Engineer: The surface our nanobody covers is a helical patch, with a short connecting loop, on an HTH marR-type domain-containing protein from Levilactobacillus.

Target sequence: MGMEFAFKNGIRGFSQRLHEVIDQLDDTDLGLLQVLLDIAVNPDQEITFKAIGEQLAVTPKELDHILMRLEHFGLITWQADPVQVAK

Starting nanobody: QVQLQESGGGLVQPGGSLRLSCAASGSLSLIYAMGWYRQAPGKQREQVATIDIGGDTNYADSVKGRFTISRDNAKNTVYLQMNSLKPEDTAVYYCNANVLRGRGRRYNSWGQGTQVTVSS

Folding the sequences together gives this model.
Amino acid sequence: MGMEFAFKNGIRGFSQRLHEVIDQLDDTDLGLLQVLLDIAVNPDQEITFKAIGEQLAVTPKELDHILMRLEHFGLITWQADPVQVAK
Amino acid sequence: QVQLQESGGGLVQPGGSLRLSCAASGSLSLIYAMGWYRQAPGKQREQVATIDIGGDTNYADSVKGRFTISRDNAKNTVYLQMNSLKPEDTAVYYCNANVLRGRGRRYNSWGQGTQVTVSS
């Protein structure tokens, strides 16, 4: 399963919001954010739940929960791509 | 643990230029900021330039206008372009990464250092 995401208000807005919520983030939240940053700068890289989950050593359910938490904190927006990985 | 590998140091004449590189690898922890510090013999290590995740930069007064820090996000690499070099820029230059841990904790990772010598 693929996904699309964006940093809310761009990288500068993301950095400002990160500063505000950093005490509430755990290591897995930060790991996912780093993976998303790496993906954002490599436009050839497809985004799948499987690839991200293997890199973070989390299940698809756990990954879904982390993504929802990061969106709740106002750091990202995201949506699943149930048909195929969006280009 | 985040690991840092520096390159690009060397011997250059006054007025010359060098470009230092620092590549980060390892841990999935978020790297909030990267930068360059330098240490001349008998002196304390001092900040030269930093760039954070939002792209904000900071420079020591002694290098403003001559040095430029930049980041290649695709390679997780930071560069220091050093122009108009002076003998007082002679030092070992260290790459630094400020790495976030959960619940607001941080640690610094350091490279091994690369020698820059500005001499006639």
């Amino acid at each position: 399963m693929g996904m699309e995401f964006a940093f809310k208000n761009g990288i500068r807005g993301f950095s400002q919001r990160l500063h505000e919520v950093i005490d509430q983030l755990d290591d897995t939240d930060l790991g996912l954010l780093q993976v998303l940053l790496d993906i954002a700068v490599n436009p050839d890289q497809e985004i799948t739940f499987k690839a991200i989950g293997e890199q973070l050593a989390v299940t698809p359910k756990e990954l879904d929960h982390i993504l929802m938490r990061l969106e709740h904190f106002g750091l990202i927006t995201w949506q699943a791509d149930p048909v195929q990985v969006a280009k | 643990q985040v690991q840092l590998q520096e390159s690009g140091g060397g011997l250059v004449q006054p007025g010359g230029s060098l470009r230092l590189s620092c590549a980060a690898s390892g841990s999935l922890s978020l790297i909030y900021a990267m930068g360059w510090y330098r240490q001349a013999p008998g002196k304390q290590r001092e900040q030269v330039a930093t760039i954070d995740i939002g792209g904000d930069t900071n420079y020591a007064d002694s290098v403003k206008g001559r040095f430029t820090i930049s980041r290649d996000n695709a390679k997780n690499t930071v560069y220091l372009q050093m122009n108009s070099l002076k003998p007082e820029d002679t030092a070992v230059y260290y790459c630094n990464a400020n790495v976030l841990r959960g619940r607001g904790r941080r640690y610094n990772s350091w490279g091994q250092g690369t020698q820059v010598t500005v001499s006639s």

How do they meet?

Analyst: The binder's CDR1 lies against target Leu30, Leu33 and Gln34, CDR2 reaches Arg12 and Phe14, and CDR3 follows the stretch from Ile22 to Asp27. Numbering is sequential along each chain, not by antibody convention. All the structures and binding changes here are computed predictions, not measurements.

Engineer: Each round edits the parent sequence, the best binder so far. What about Ser29 to Tyr with Arg103 to Phe? Ser29 grazes target Gln34, and Arg103 hydrogen-bonds to the backbone of target Gln24 and Leu25.

Analyst: Predicted affinity rises, and both edits carry forward. Phe103 keeps the backbone bond to target Leu25 and rests against Gln24 through Asp26. Binder Asn76 and Gly104 gain hydrogen bonds to target Gln34 and Ile22 respectively, while binder Leu100 leaves target Leu30. The flat ring may cover the loop well, though neither edit is isolated.

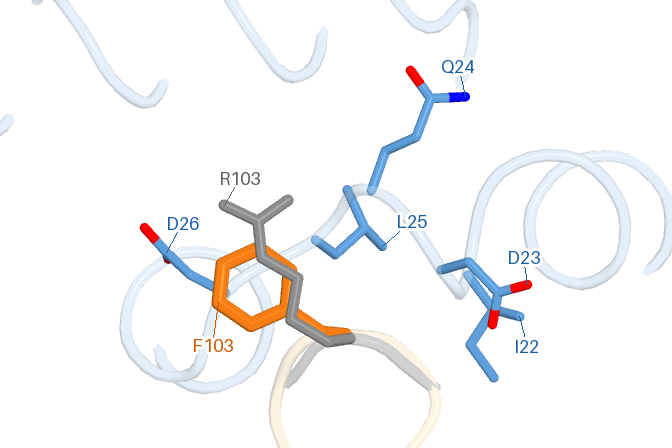
Arg103 to Phe, with the old side chain gray, the new one orange and target Ile22 through Asp26 blue. The close-ups each come from a single predicted structure, whose polar contacts are dashed; the description keeps to bonds found in a majority of the models.

Engineer: And Tyr29 to Leu with Arg101 to Gly? Tyr29 brushes target Leu30, Gly31 and Gln34, while Arg101 forms a salt bridge with target Asp27.

Analyst: This is expected to be a weaker binder, so the parent sequence stays. Its placement is uncertain, but glycine cannot make that salt bridge, a plausible cost.

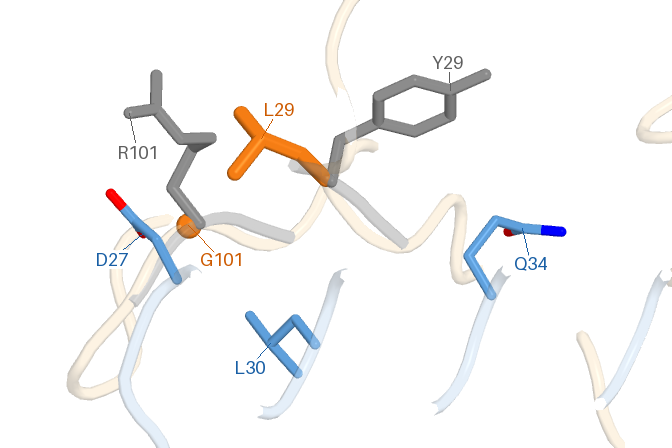
Tyr29 to Leu and Arg101 to Gly, with target Asp27, Leu30 and Gln34.

Engineer: What of Ile31 to Tyr and Tyr32 to Leu? Ile31's backbone hydrogen-bonds to target Gln34. Tyr32 lies against target Leu18 and His19, hydrogen-bonding to the latter.

Analyst: Predicted affinity is about unchanged, and the pair is set aside. Tyr31 only skims target Gln34, and Leu32 meets target Ile22. Binder Ala74 reaches target Asp38, and binder Leu100 regains target Leu30. New packing may offset the lost hydrogen bonds.

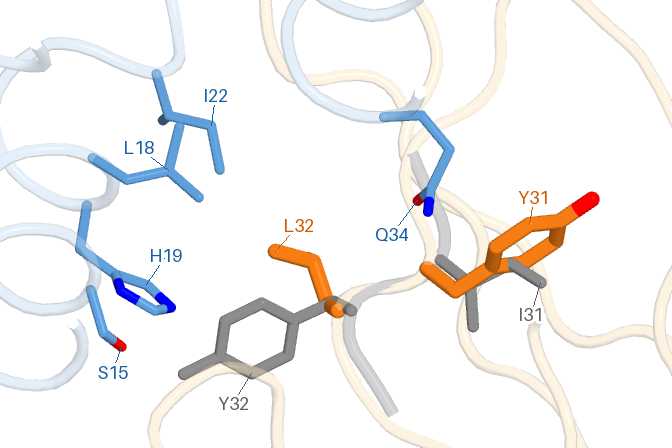
Ile31 to Tyr and Tyr32 to Leu, with target Leu18, His19, Ile22 and Gln34.

Engineer: Binder Arg106 has just a glancing contact with target Ile22. What does Arg106 to Lys do?

Analyst: It leaves predicted affinity about level, so arginine stays. Lysine makes the same light contact, and binder Leu100 again reaches target Leu30. Conserving charge at the interface's edge probably disturbs little.

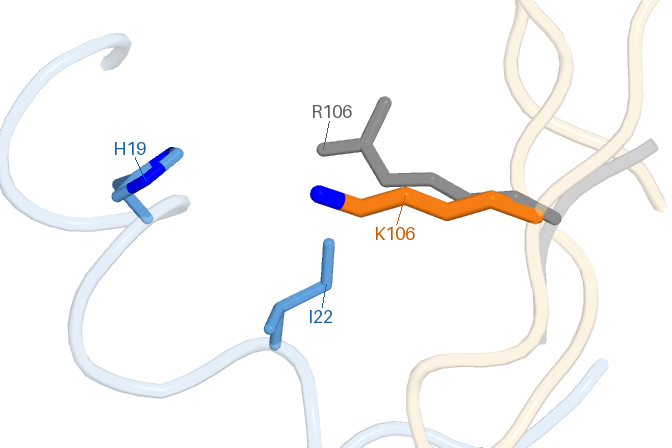
Arg106 to Lys, with target His19 and Ile22.

Engineer: How about Tyr29 to Val with Ile31 to Tyr? Tyr29 still brushes target Leu30, Gly31 and Gln34, and Ile31 has its backbone bond to Gln34.

Analyst: The variant is expected to be a stronger binder and becomes the parent sequence. Val29 keeps those light contacts, while Tyr31 now leans on target Gln34. A smaller neighbor might let the ring settle, but the credit belongs to the pair.

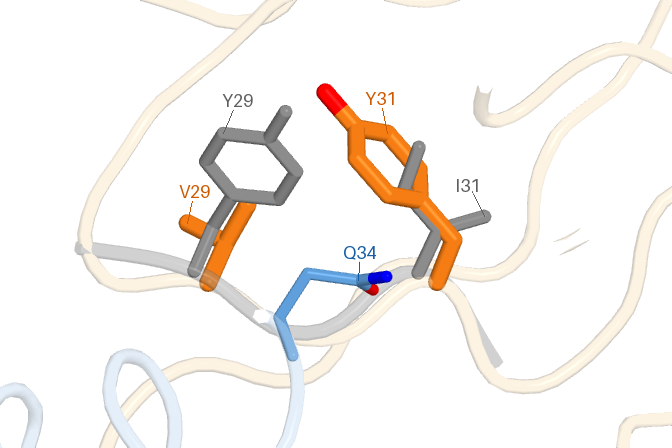
Tyr29 to Val and Ile31 to Tyr, with target Gln34.

Engineer: Take Asp56 to Asn with Gly104 to Ala. Asp56 forms a salt bridge with target Arg12, and Gly104 shares a backbone hydrogen bond with target Ile22.

Analyst: Predicted affinity falls sharply, and no reliable bound arrangement emerges. Asparagine removes the charge facing target Arg12, and alanine may hinder the backbone's close approach. Either could contribute, and neither is kept.

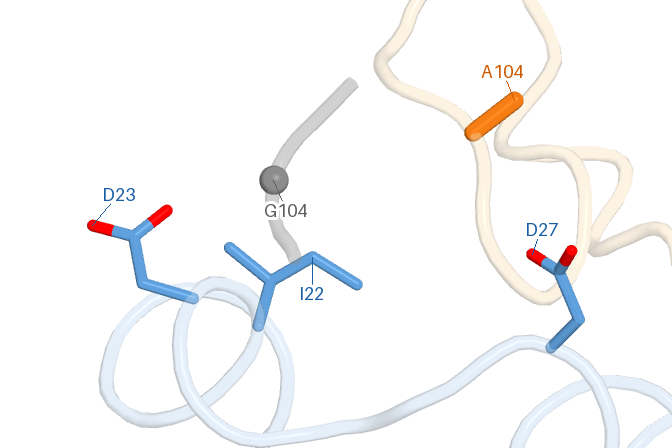
Gly104 to Ala, laid onto the parent's pose beside target Ile22, Asp23 and Asp27.

Engineer: And Phe103 to Met with Gly104 to Val? Phe103 covers target Gln24 through Asp26, next to Gly104's bond with target Ile22.

Analyst: A much weaker binder is expected, so both are dropped. The geometry is unresolved, but losing the ring and adding a branched side chain could disrupt the backbone pairing.

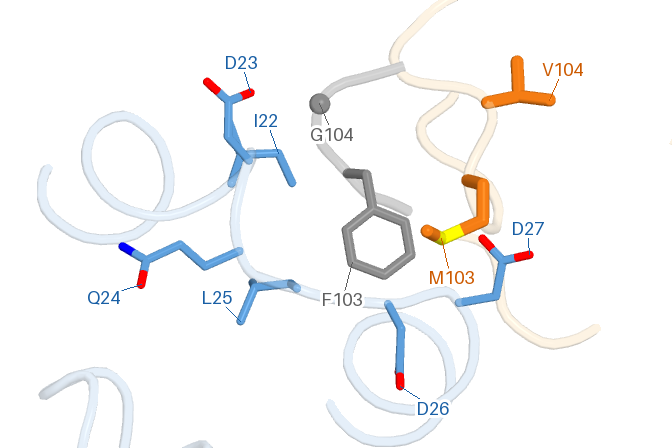
Phe103 to Met and Gly104 to Val, overlaid on the parent's pose with target Ile22 through Asp27.

Engineer: What about Leu100 to Phe with Gly104 to Tyr? Both original residues meet target Ile22, through packing and a backbone bond respectively.

Analyst: Predicted affinity falls steeply, and the parent sequence stands. With no dependable structure, I can only infer that the rings crowd the space around target Ile22.

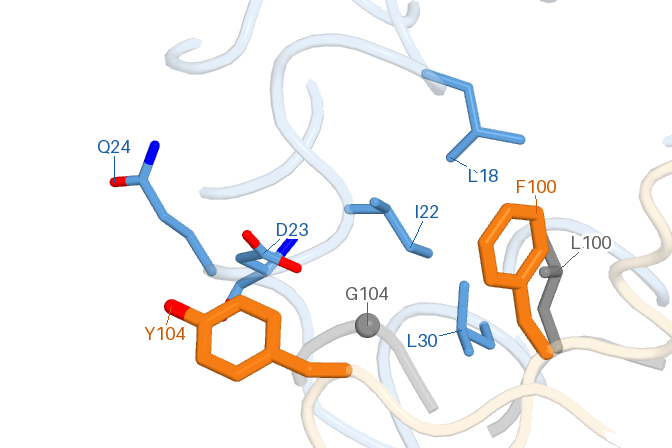
Leu100 to Phe and Gly104 to Tyr, placed on the parent's pose near target Leu18, Ile22 and Leu30.

Engineer: Consider binder Leu30 to Tyr with Arg105 to Phe. The leucine nestles against target Leu30, Leu33 and Gln34, and Arg105 makes a salt bridge with target Asp27.

Analyst: That is expected to be a far weaker binder and is discarded. Its position on the target is unclear. Tyrosine may be too large for the leucine's site, and phenylalanine cannot pair with an acid.

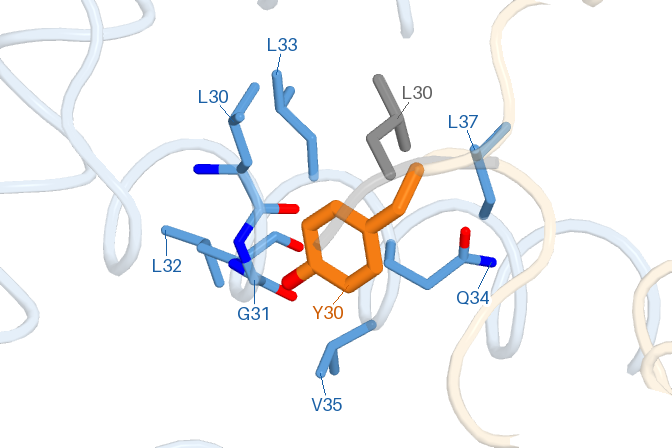
Binder Leu30 to Tyr, laid onto the parent's pose among target Leu30, Leu33, Gln34 and Leu37.

Engineer: And Leu100 to Phe with Arg101 to Glu? They currently touch target Ile22 and pair with target Asp27, respectively.

Analyst: There is a large fall in predicted affinity, so neither carries forward. No trustworthy complex results. Glutamate probably repels target Asp27, and the ring's bulk may add to the cost.

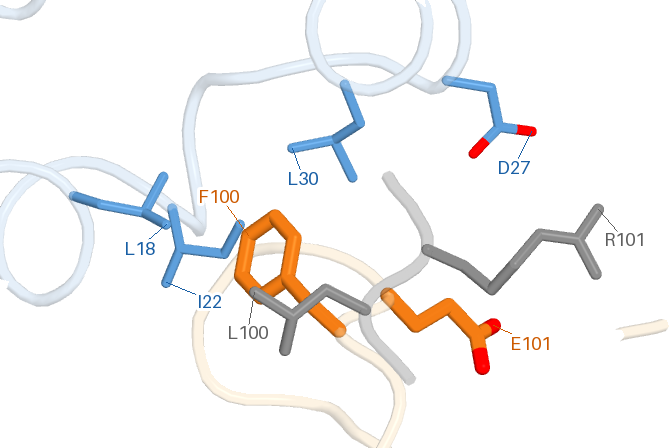
Leu100 to Phe and Arg101 to Glu, overlaid on the parent's pose with target Leu18, Ile22, Asp27 and Leu30.

Engineer: What happens with Tyr32 to Glu and Phe103 to Tyr? Tyr32 now hydrogen-bonds to target Ser15 and touches Leu18, while Phe103 covers the target's loop.

Analyst: Predicted affinity falls a long way, and both are rejected. The binding mode is uncertain. A charge beside hydrophobic target Leu18 could be costly, as could the added hydroxyl at the loop.

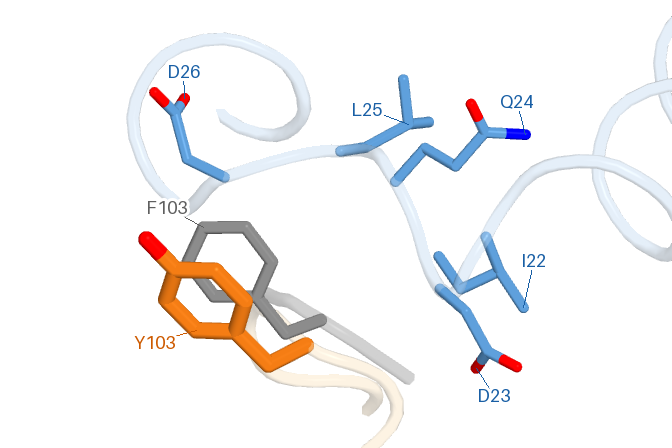
Phe103 to Tyr, placed on the parent's pose beside target Ile22 through Asp26.

Engineer: How do Ile53 to Met and Asp56 to Val fare? Ile53 sits against target Phe14, Ser15 and Leu37, and Asp56 pairs with target Arg12.

Analyst: They are expected to give a much weaker binder and are left behind. There is no convincing placement. As in the asparagine round, position 56 loses its charge, which suggests the salt bridge matters, though each round includes another edit.

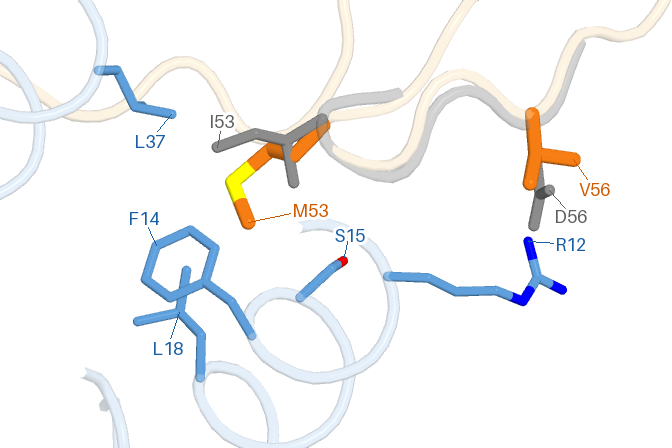
Ile53 to Met and Asp56 to Val, laid onto the parent's pose with target Arg12, Phe14, Ser15 and Leu37.

Engineer: And Tyr32 to Leu with Gly55 to Val? Tyr32 contacts target Ser15 and Leu18, while Gly55 has no consistent partner.

Analyst: Predicted affinity rises, and both join the parent sequence. Yet Leu32 only grazes target Leu18, Val55 finds no steady contact, and binder Arg105 loses its salt bridge to target Asp27. The contacts don't explain this gain.

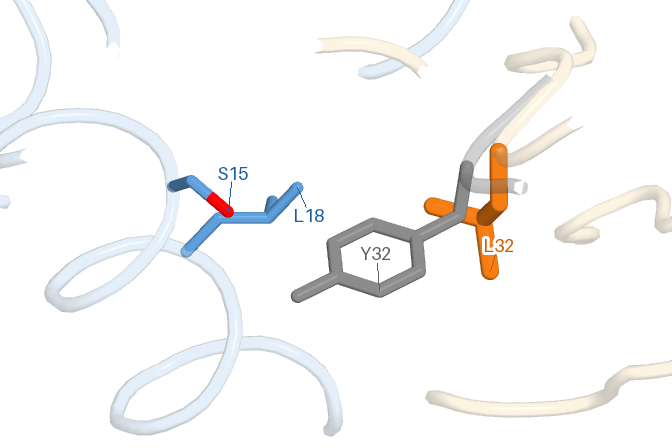
Tyr32 to Leu, with target Ser15 and Leu18.

Engineer: What about Ile53 to Leu alone? The isoleucine now rests on target Phe14 and Leu37.

Analyst: A stronger binder is expected, and the edit is kept. Leu53 meets target Ile11, Ser15 and Leu37, and binder Val55 also reaches Ile11. Moving the side chain's branch away from the backbone probably improves the fit without adding bulk.

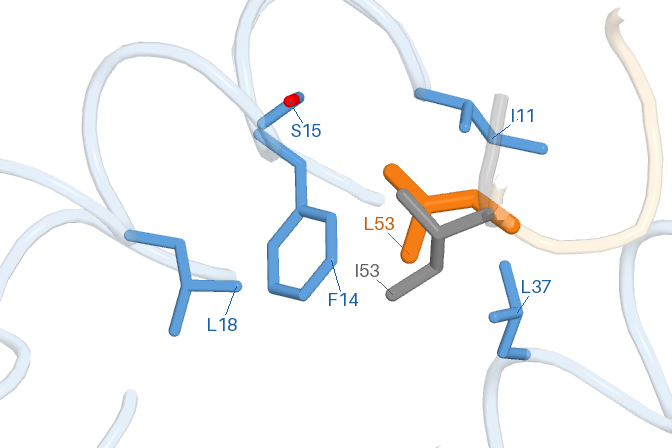
Ile53 to Leu, with target Ile11, Phe14, Ser15 and Leu37.

Engineer: And Val55 to Tyr with Leu100 to Tyr? Val55 touches target Ile11, and Leu100 lies among target Leu18, Ile22 and Leu30.

Analyst: Predicted affinity falls heavily, leaving the parent sequence in place. The complex is poorly defined. Crowding at position 100 would fit the phenylalanine rounds too, but Tyr55 may share the blame.

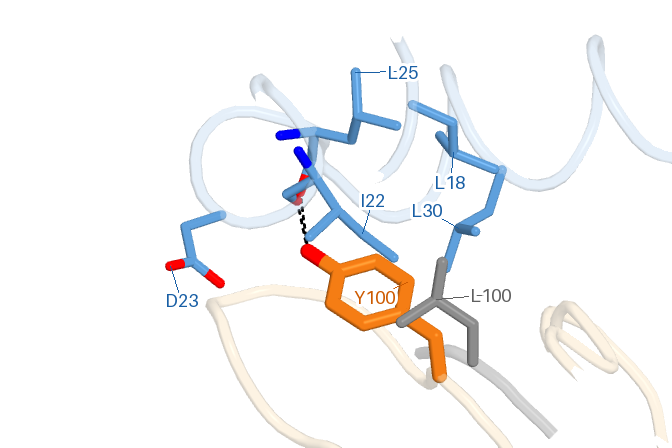
Leu100 to Tyr, with target Leu18, Ile22 and Leu30.

Engineer: What of Leu28 to Asn with Gly102 to Arg? Leu28 now rests against target Asp27, to which Gly102's backbone hydrogen-bonds.

Analyst: This is expected to be a far weaker binder, so neither stays. No arrangement is reliable. Despite the nearby acid, arginine may not fit where glycine approaches so closely, and asparagine may sacrifice packing.

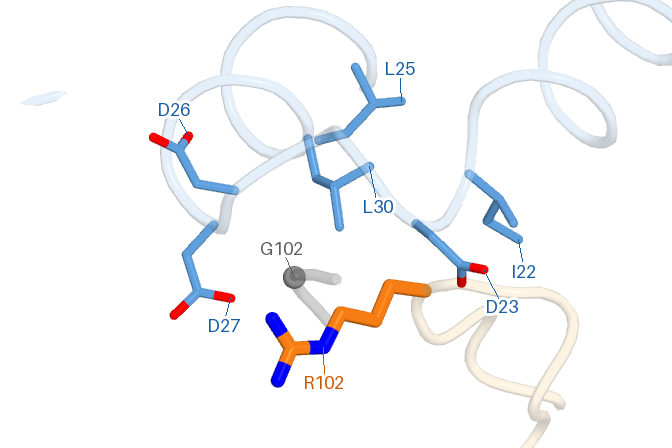
Gly102 to Arg, overlaid on the parent's pose near target Leu25, Asp26 and Asp27.

Engineer: How about Tyr31 to His with Gly104 to Ala? Tyr31 leans on target Gln34 and bonds to it through the backbone, while Gly104 bonds to target Ile22.

Analyst: Predicted affinity falls, and the pair is dropped. His31 keeps the backbone bond and adds a side-chain bond to target Gln34, and binder Leu53 gains target Phe14. Ala104 touches target Ile22 and Asp23 but loses its backbone bond. That loss, or the missing tyrosine packing, may outweigh the additions.

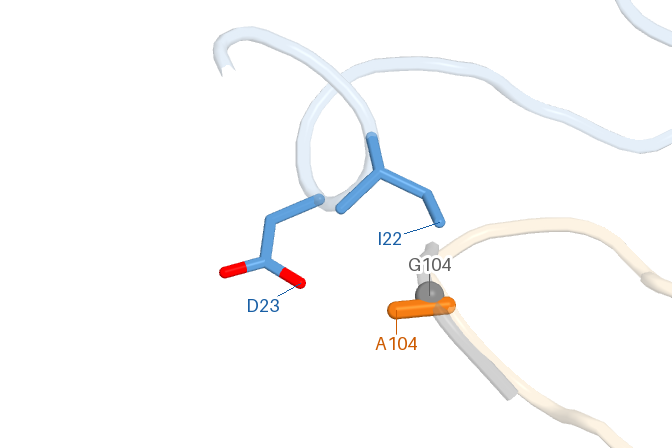
Gly104 to Ala, with target Ile22 and Asp23.

Engineer: And binder Val29 to Gln with Leu30 to Ser? The valine skims target Leu30, Gly31 and Gln34, and the leucine sits among target Leu18, Leu30, Leu33 and Gln34.

Analyst: A much weaker binder is expected, and neither edit is adopted. The structure is uncertain, but small, polar serine would probably leave that hydrophobic patch unfilled.

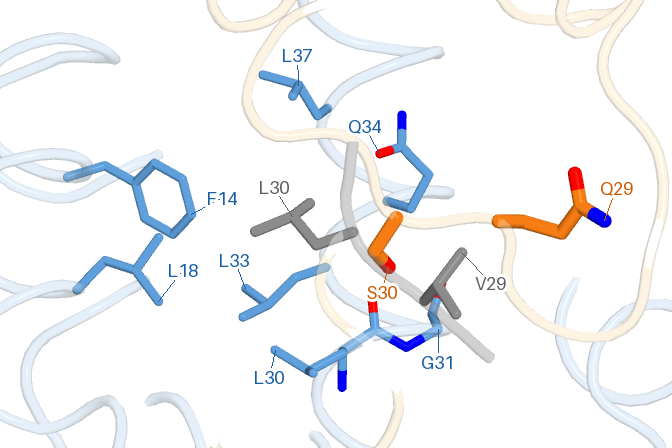
Binder Val29 to Gln and Leu30 to Ser, placed on the parent's pose with target Leu18, Leu30, Leu33 and Gln34.

Engineer: Which design comes out best overall?

Analyst: The one carrying Val29, Tyr31, Leu32, Leu53, Val55 and Phe103: QVQLQESGGGLVQPGGSLRLSCAASGSLVLYLAMGWYRQAPGKQREQVATIDLGVDTNYADSVKGRFTISRDNAKNTVYLQMNSLKPEDTAVYYCNANVLRGFGRRYNSWGQGTQVTVSS

It is expected to be a far stronger binder than the start, and its interface is predicted with confidence.

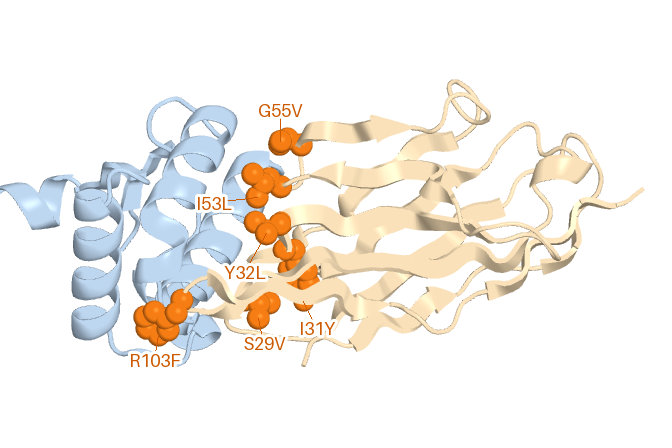
The final complex, with the target pale blue, the binder pale orange and side chains that differ from the start as orange spheres.

Engineer: So what does this target want from a binder?

Analyst: The predictions favor leucines at binder positions 30, 53 and 100 against the hydrophobic helix faces, with Val55 beside target Ile11. They favor rings at binder 31, over target Gln34, and at 103, over the target's loop. Complementary charges surround this packing: binder Asp56, Arg71 and Arg101 pair with target Arg12, Asp38 and Asp27, respectively. Glycines at binder 102 and 104 appear to allow close backbone hydrogen bonding.

Most edits come in pairs, so individual roles remain inferences, with Leu53 the clearest gain. Still, the predictions argue against rings at binder 30 or 100, a small polar residue at 30, removing the charges at 56 or 101, and adding side chains to those CDR3 glycines.